# A minibinder against bacterial phosphoribosylglycinamide formyltransferase

The surface covered by this binder ran along the target's first helix, across the following loop and onto neighbouring helices, mixing small and nonpolar side chains with polar and positively charged ones. The target was a bacterial sequence annotated as phosphoribosylglycinamide formyltransferase, possibly a single domain of it.

Target sequence: MNINQRIKILLATEATTLTRVADRLMKEKNHKVTMNNLSRKLRSETIKFTEIEMIADLLGYDIEFVKRK

Starting binder, 94 residues: NIEFDLDDVVEDDEEFERVLKEFAKLFESFDEDVDFVGKGAKSKIAKLIKNQKKIVREEGKKVLKKGGSKSDKAALLDHIETAKIVLQYARENQ

This is the structural model for those sequences.
Amino acid sequence: MNINQRIKILLATEATTLTRVADRLMKEKNHKVTMNNLSRKLRSETIKFTEIEMIADLLGYDIEFVKRK
Amino acid sequence: NIEFDLDDVVEDDEEFERVLKEFAKLFESFDEDVDFVGKGAKSKIAKLIKNQKKIVREEGKKVLKKGGSKSDKAALLDHIETAKIVLQYARENQ
Repeated sequence: MNINQRIKILLATEATTLTRVADRLMKEKNHKVTMNNLSRKLRSETIKFTEIEMIADLLGYDIEFVKRK
Repeated sequence: NIEFDLDDVVEDDEEFERVLKEFAKLFESFDEDVDFVGKGAKSKIAKLIKNQKKIVREEGKKVLKKGGSKSDKAALLDHIETAKIVLQYARENQ
């Protein structure tokens, strides 16, 4: 799964939308971004990891690197 | 399979209508599969699909009732892409 698919699955799991996430990024994290800009960066895989971290935090998720055995 | 450029579709009413029509076909097809397979069983995937149908229906009403702004159309198209991803995920993880 690419990053767009991963984030979209998280949004669906939490029954929320990218529009609401964009609003929360502005209001809760002082990060100004439109839904359309966020959508484009997800689809083109140019989104910064710091934005992924903020989205995960809003949704209540930790990001972990799991070492393979 | 729905392939679209969100920026281009927002500006083109004919592409917007095509994307809506293809999306309706995707949901109709998946409902038939879920009814056939999942009649006695509930799963996380069935819940994900139900949530996506509700969101798309609610956002679609905003576009249709209010004479749809470009912002409203863009939001609906992103929800349609999300639903498409969820449906594909569901088919791969049955």

The starting binder made contact mainly through its third and fourth helices. A script chose the substitutions for each candidate and applied them to the template, meaning the best design up to that point. All structures and effects on binding were computed, so they are plausible estimates and not measurements.

## 1. L6R, I85M and Y89S

In terms of predicted binding, L6R, I85M and Y89S together were a large step backward from the template. Binder I85 had rested against Q5, K8 and I9 on the target's first helix, with Y89 also covering I9, while binder L6 only grazed target N36, S39 and R43. The candidate could not be placed reliably. Serine may have left I9 exposed, and arginine may have been repelled by R43, but the effects could not be separated.

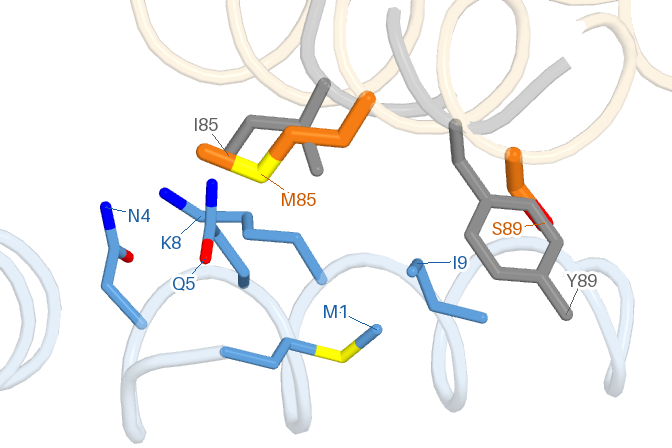
I85M and Y89S beside target Q5, K8 and I9, with old side chains in gray, new ones in orange and target residues in blue. In every panel, a dashed line is a polar contact in that particular model; a bond that most other predictions lack is treated as absent in the text.

## 2. G60V

All told, the G60V variant was predicted to bind about as well as the template. Neither glycine nor valine at this spot in the binder's third helix kept up any contact with the target, which probably explains the indifference. Glycine was retained.

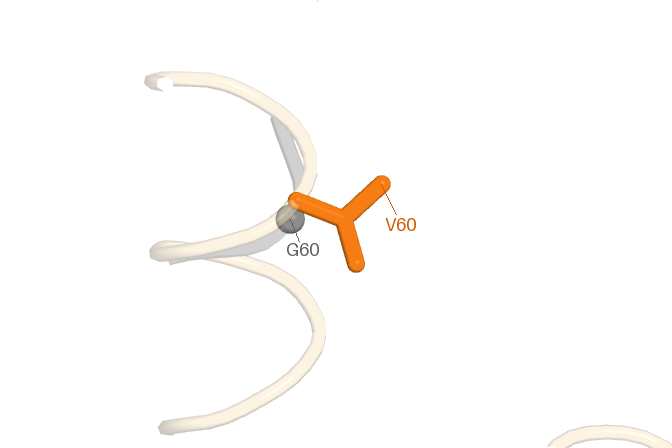
G60V, with no target residue near enough to be drawn.

## 3. D78Y, E81D and V86Y

In this binder, D78Y, E81D and V86Y together sharply reduced predicted binding. Binder D78 had formed a salt bridge with target K8 and a hydrogen bond with S39, while lying against L18 and M35. Binder E81 had also paired with K8 and leaned on R43, whereas V86 only brushed target I9 and A12. No dependable binding arrangement emerged. Tyrosine at 78 removed a charge and added bulk, making it a plausible but unproven culprit.

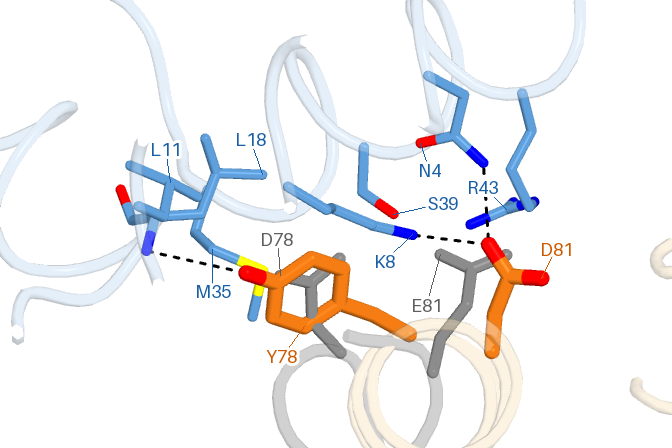
D78Y and E81D near target K8, L18, M35, S39 and R43.

## 4. N51F, A74I and I85D

For the binder carrying N51F, A74I and I85D, the modelled association was strongly disfavored relative to the template. Binder N51 and A74 had only skimmed target A15 and M35, respectively, while I85 sat against Q5, K8 and I9. The new complex was too uncertain to interpret. A charged aspartate would be a poor cover for nonpolar I9, although the larger side chains at 51 and 74 could also have interfered.

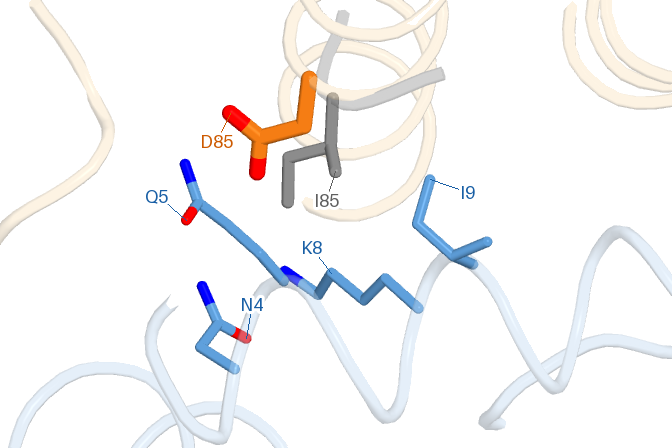
I85D beside target N4, Q5, K8 and I9.

## 5. L6M, L48V and I85Q

For binding to the target, L6M, L48V and I85Q together were predicted to be highly detrimental. Binder L6 had been peripheral, but L48 lay against target A12 and I85 against the preceding stretch of the same helix. The candidate found no convincing position. Shortening residue 48 while making 85 polar may have loosened the nonpolar contact at both places. Each replacement of I85 had accompanied a large loss, though always alongside other substitutions.

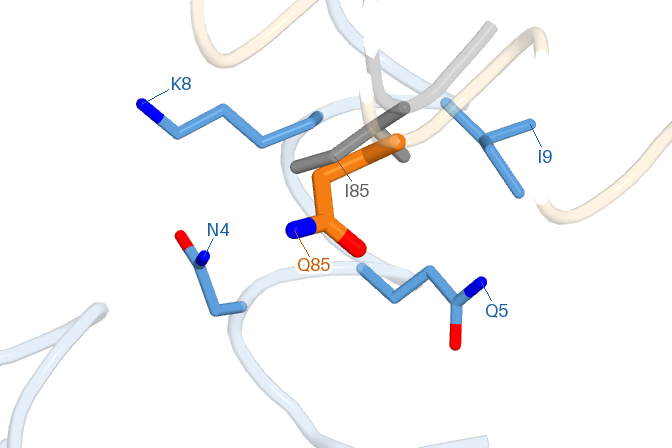
I85Q beside target N4, Q5, K8 and I9.

## 6. T82W

Owing to T82W, the predicted complex weakened greatly. The small threonine in the binder's fourth helix had fitted against target K8, between the binder's own D78 and I85. With tryptophan, no trustworthy arrangement was found. This substitution was made alone, and the likeliest reading was that a bulky double ring could not fit in the middle of the interface.

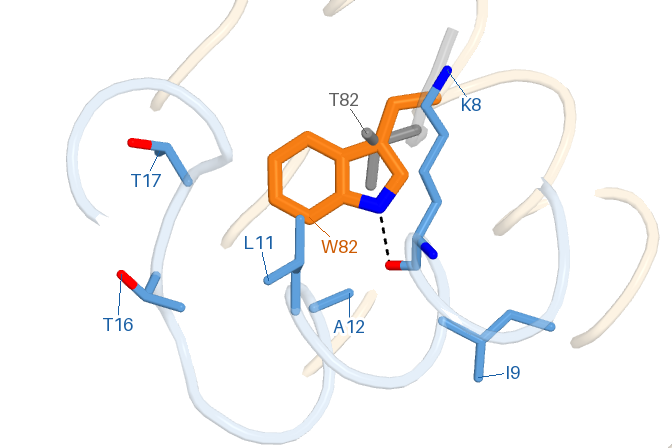
T82W among target K8, I9, L11, A12, T16 and T17.

## 7. R18K, E59R and E81D

In terms of predicted binding, R18K, E59R and E81D amounted to neither a gain nor a loss. Binder positions 18 and 59 had no lasting target contact before or after. The shorter D81 kept the salt bridge with target K8 and exchanged its contact with R43 for a hydrogen bond to N4, while binder D78 slipped away from target L18. Aspartate thus looked acceptable at 81, which shifted suspicion in candidate 3 toward the tyrosines. The template stayed unchanged.

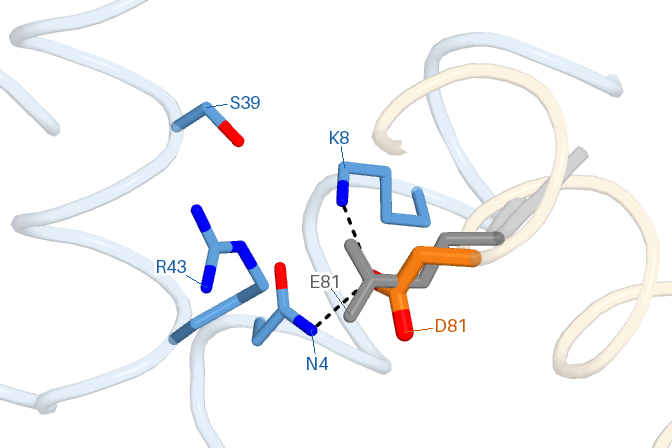
E81D near target N4, K8, S39 and R43.

## 8. Q52K, A75P and E81D

All told, the variant with Q52K, A75P and E81D was predicted to bind far more weakly. Binder Q52 had lain against target A12, A75 had lightly touched T19 and M35, and E81 had paired with K8. The candidate had no reliable placement. Since E81D had been tolerated in candidate 7, the others were likelier causes. Proline lacks a backbone NH and may have distorted the fourth helix, while lysine brought a charge next to nonpolar A12.

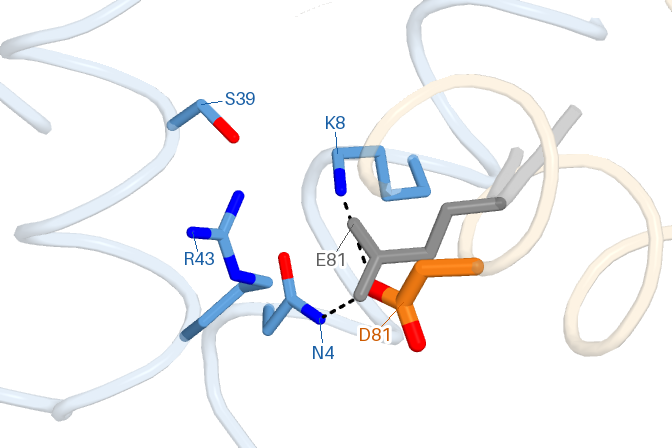
E81D with target N4, K8, S39 and R43 around it.

## 9. E81A

In this binder, E81A did not appreciably alter predicted binding. Alanine gave up both the salt bridge with target K8 and the contact with R43, and formed nothing steady in their place. That salt bridge was apparently dispensable, perhaps because binder D78 could still pair with K8. The template kept its glutamate.

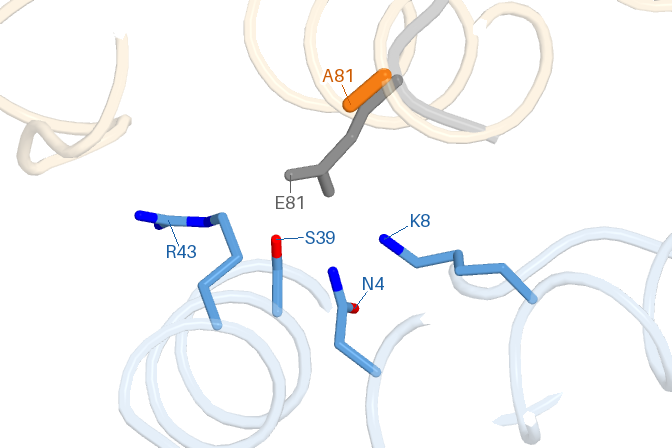
E81A near target N4, K8, S39 and R43.

## 10. L48M

For the binder carrying L48M, the modelled association was favored over the template. Leucine in the binder's third helix had contacted target A12, and methionine reached both A12 and T13. Its longer, flexible, unbranched side chain probably spread better over these small residues at the end of the target's first helix. The gain came even though binder D78 lost touch with target L18. This candidate became the template.

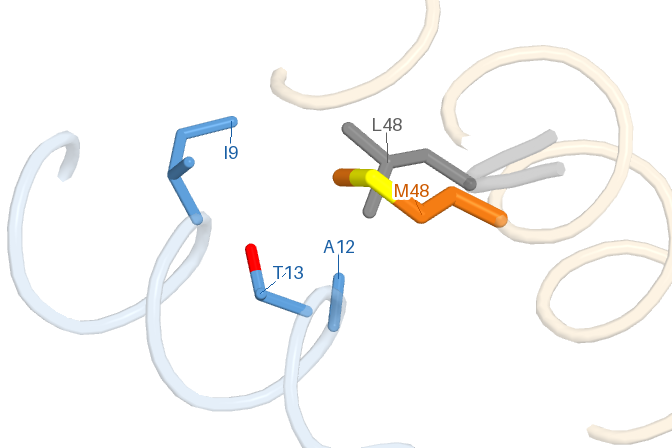
L48M beside target I9, A12 and T13.

## 11. F4L

For binding to the target, F4L was predicted to be neutral. Phenylalanine in the binder's first helix had made no sustained contact, and leucine only grazed target R43. So marginal a touch presumably offered little, and the substitution was not carried forward.

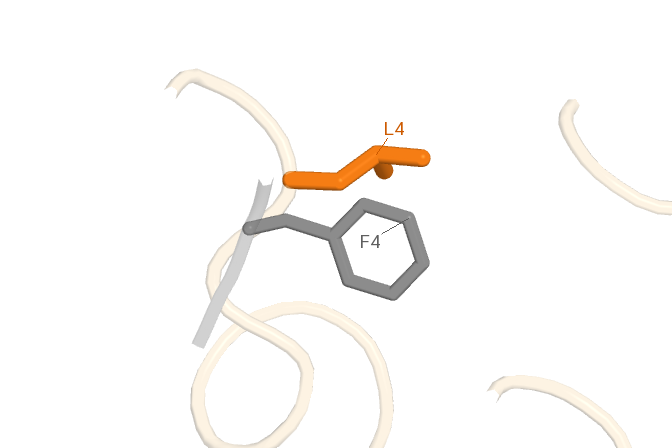
F4L, with no target residue within drawing range.

## 12. D78A

Owing to D78A, the modelled complex became much weaker. Alanine still lay against target M35, but the salt bridge with K8 and the hydrogen bond with S39 were gone. As a lone substitution, this pointed to the carboxylate as an anchor joining separate helices of the target, a reading that also fitted the loss in candidate 3. Binder D78 and E81 paired with the same lysine, yet only D78 was costly to replace with alanine.

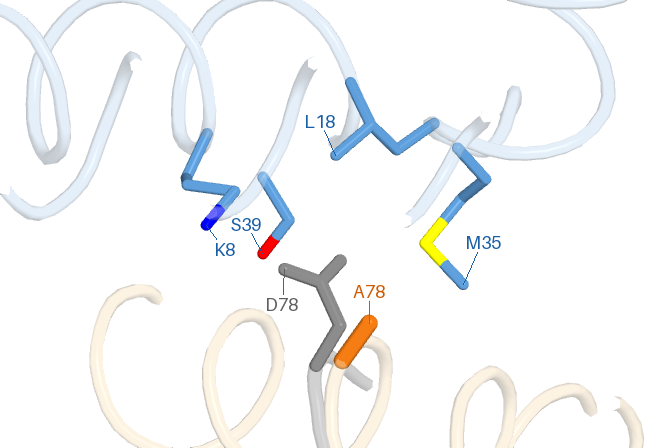
D78A among target K8, L18, M35 and S39.

## 13. F4E, L6F and H79D

In terms of predicted binding, F4E, L6F and H79D together were an improvement over the template. Binder position 4 remained out of contact, and F6 lost the contact that L6 had made with target R43 in this template. D79 lay against target T17, as histidine had. Elsewhere, binder N51 gained a hydrogen bond to the backbone of target A12 and settled against A15, and binder Q52 regained contact with A12.

The third helix therefore seemed better seated. Aspartate might also have suited the start of the target helix just after T17, since helix N-termini favor negative charge, but no substitution could be credited individually. All three entered the template.

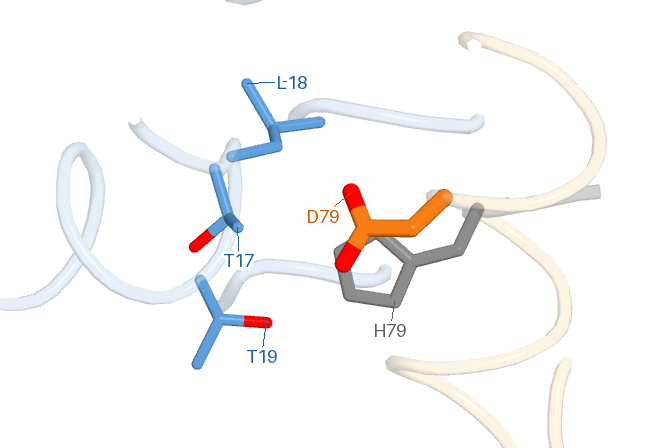
H79D beside target T17, L18 and T19.

## 14. K21A, K44F and A74Y

All told, the variant with K21A, K44F and A74Y was expected to bind much like the template. Binder position 21 stayed clear of the target, and F44 lost the lysine's faint touch on target T13. Y74 rested against target N36, where alanine had only skimmed M35 and N36. There was evidently room for a ring at this edge, but the combination brought no net benefit and was not kept.

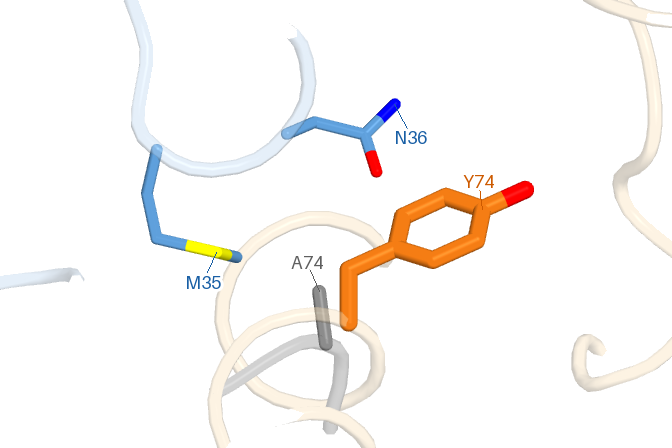
A74Y next to target M35 and N36.

## 15. I55L, A75K and E81M

In this binder, I55L, A75K and E81M together reduced predicted binding. Residue 55 shifted along the target's loop, from A15 and T17 to T16 and T17. Binder K75 made fuller contact with target T19 and M35 than alanine had, while M81 kept the contact with R43 but could not form a salt bridge with K8. Binder I85 also lost hold of target I9.

Given the result with E81A, the missing salt bridge alone was an unlikely explanation. The altered fit at the loop and at I9 may have mattered more. The template was retained.

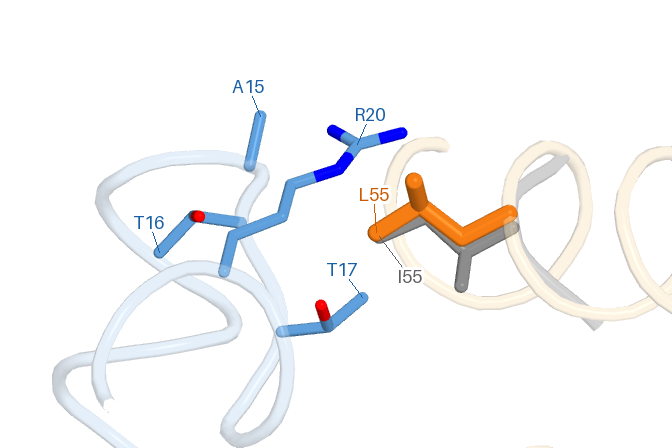
I55L beside target A15, T16, T17 and R20.

## 16. E4I

For the binder carrying E4I, the modelled association was on par with the template. Glutamate had made no steady contact, whereas I4 formed a backbone hydrogen bond to target R43, and binder F6 also came to rest against R43. These additions brought no clear gain, consistent with the indifference to F4L, and E4 stayed.

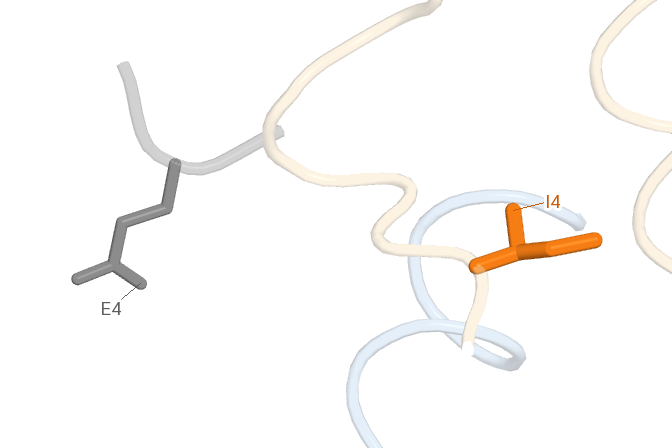
E4I, with the old binder laid onto the new pose and no target residue close enough to be drawn.

## The final design

The best design was candidate 13, which carried F4E, L6F, L48M and H79D. It ranked far above the starting binder, and its interface was predicted with confidence.

Final sequence: NIEEDFDDVVEDDEEFERVLKEFAKLFESFDEDVDFVGKGAKSKIAKMIKNQKKIVREEGKKVLKKGGSKSDKAALLDDIETAKIVLQYARENQ

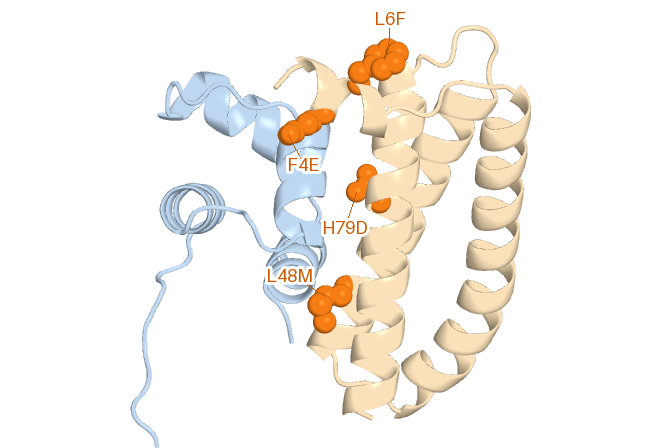
The whole final complex, with the target in pale blue, the binder in pale orange and side chains that differ from the start as orange spheres.

## What the target wanted from a binder

The predictions favored an aspartate at binder position 78, pairing with target K8 and hydrogen bonding to S39 beside L18 and M35. Next to it they favored a small side chain at 82, where threonine fitted and tryptophan was strongly disfavored. Binder I85 and Y89 covered the target's first helix around I9, with Y89 also reaching M1. Nonpolar bulk looked advisable there, although neither position was varied alone.

On the binder's third helix, the predictions preferred methionine at 48, spanning target A12 and T13. The best design also had polar N51 bonding to the A12 backbone, Q52 against A12, and I55 on A15 and T17, with the fourth helix's D79 meeting T17 as well. Position 81 accepted aspartate or alanine, and positions 4 and 60 mattered little.

The clearest things to avoid were removing the carboxylate at 78 and crowding 82. On weaker evidence from combined substitutions, the predictions also argued against polar residues at 85, a shorter side chain at 48 and proline in the fourth helix.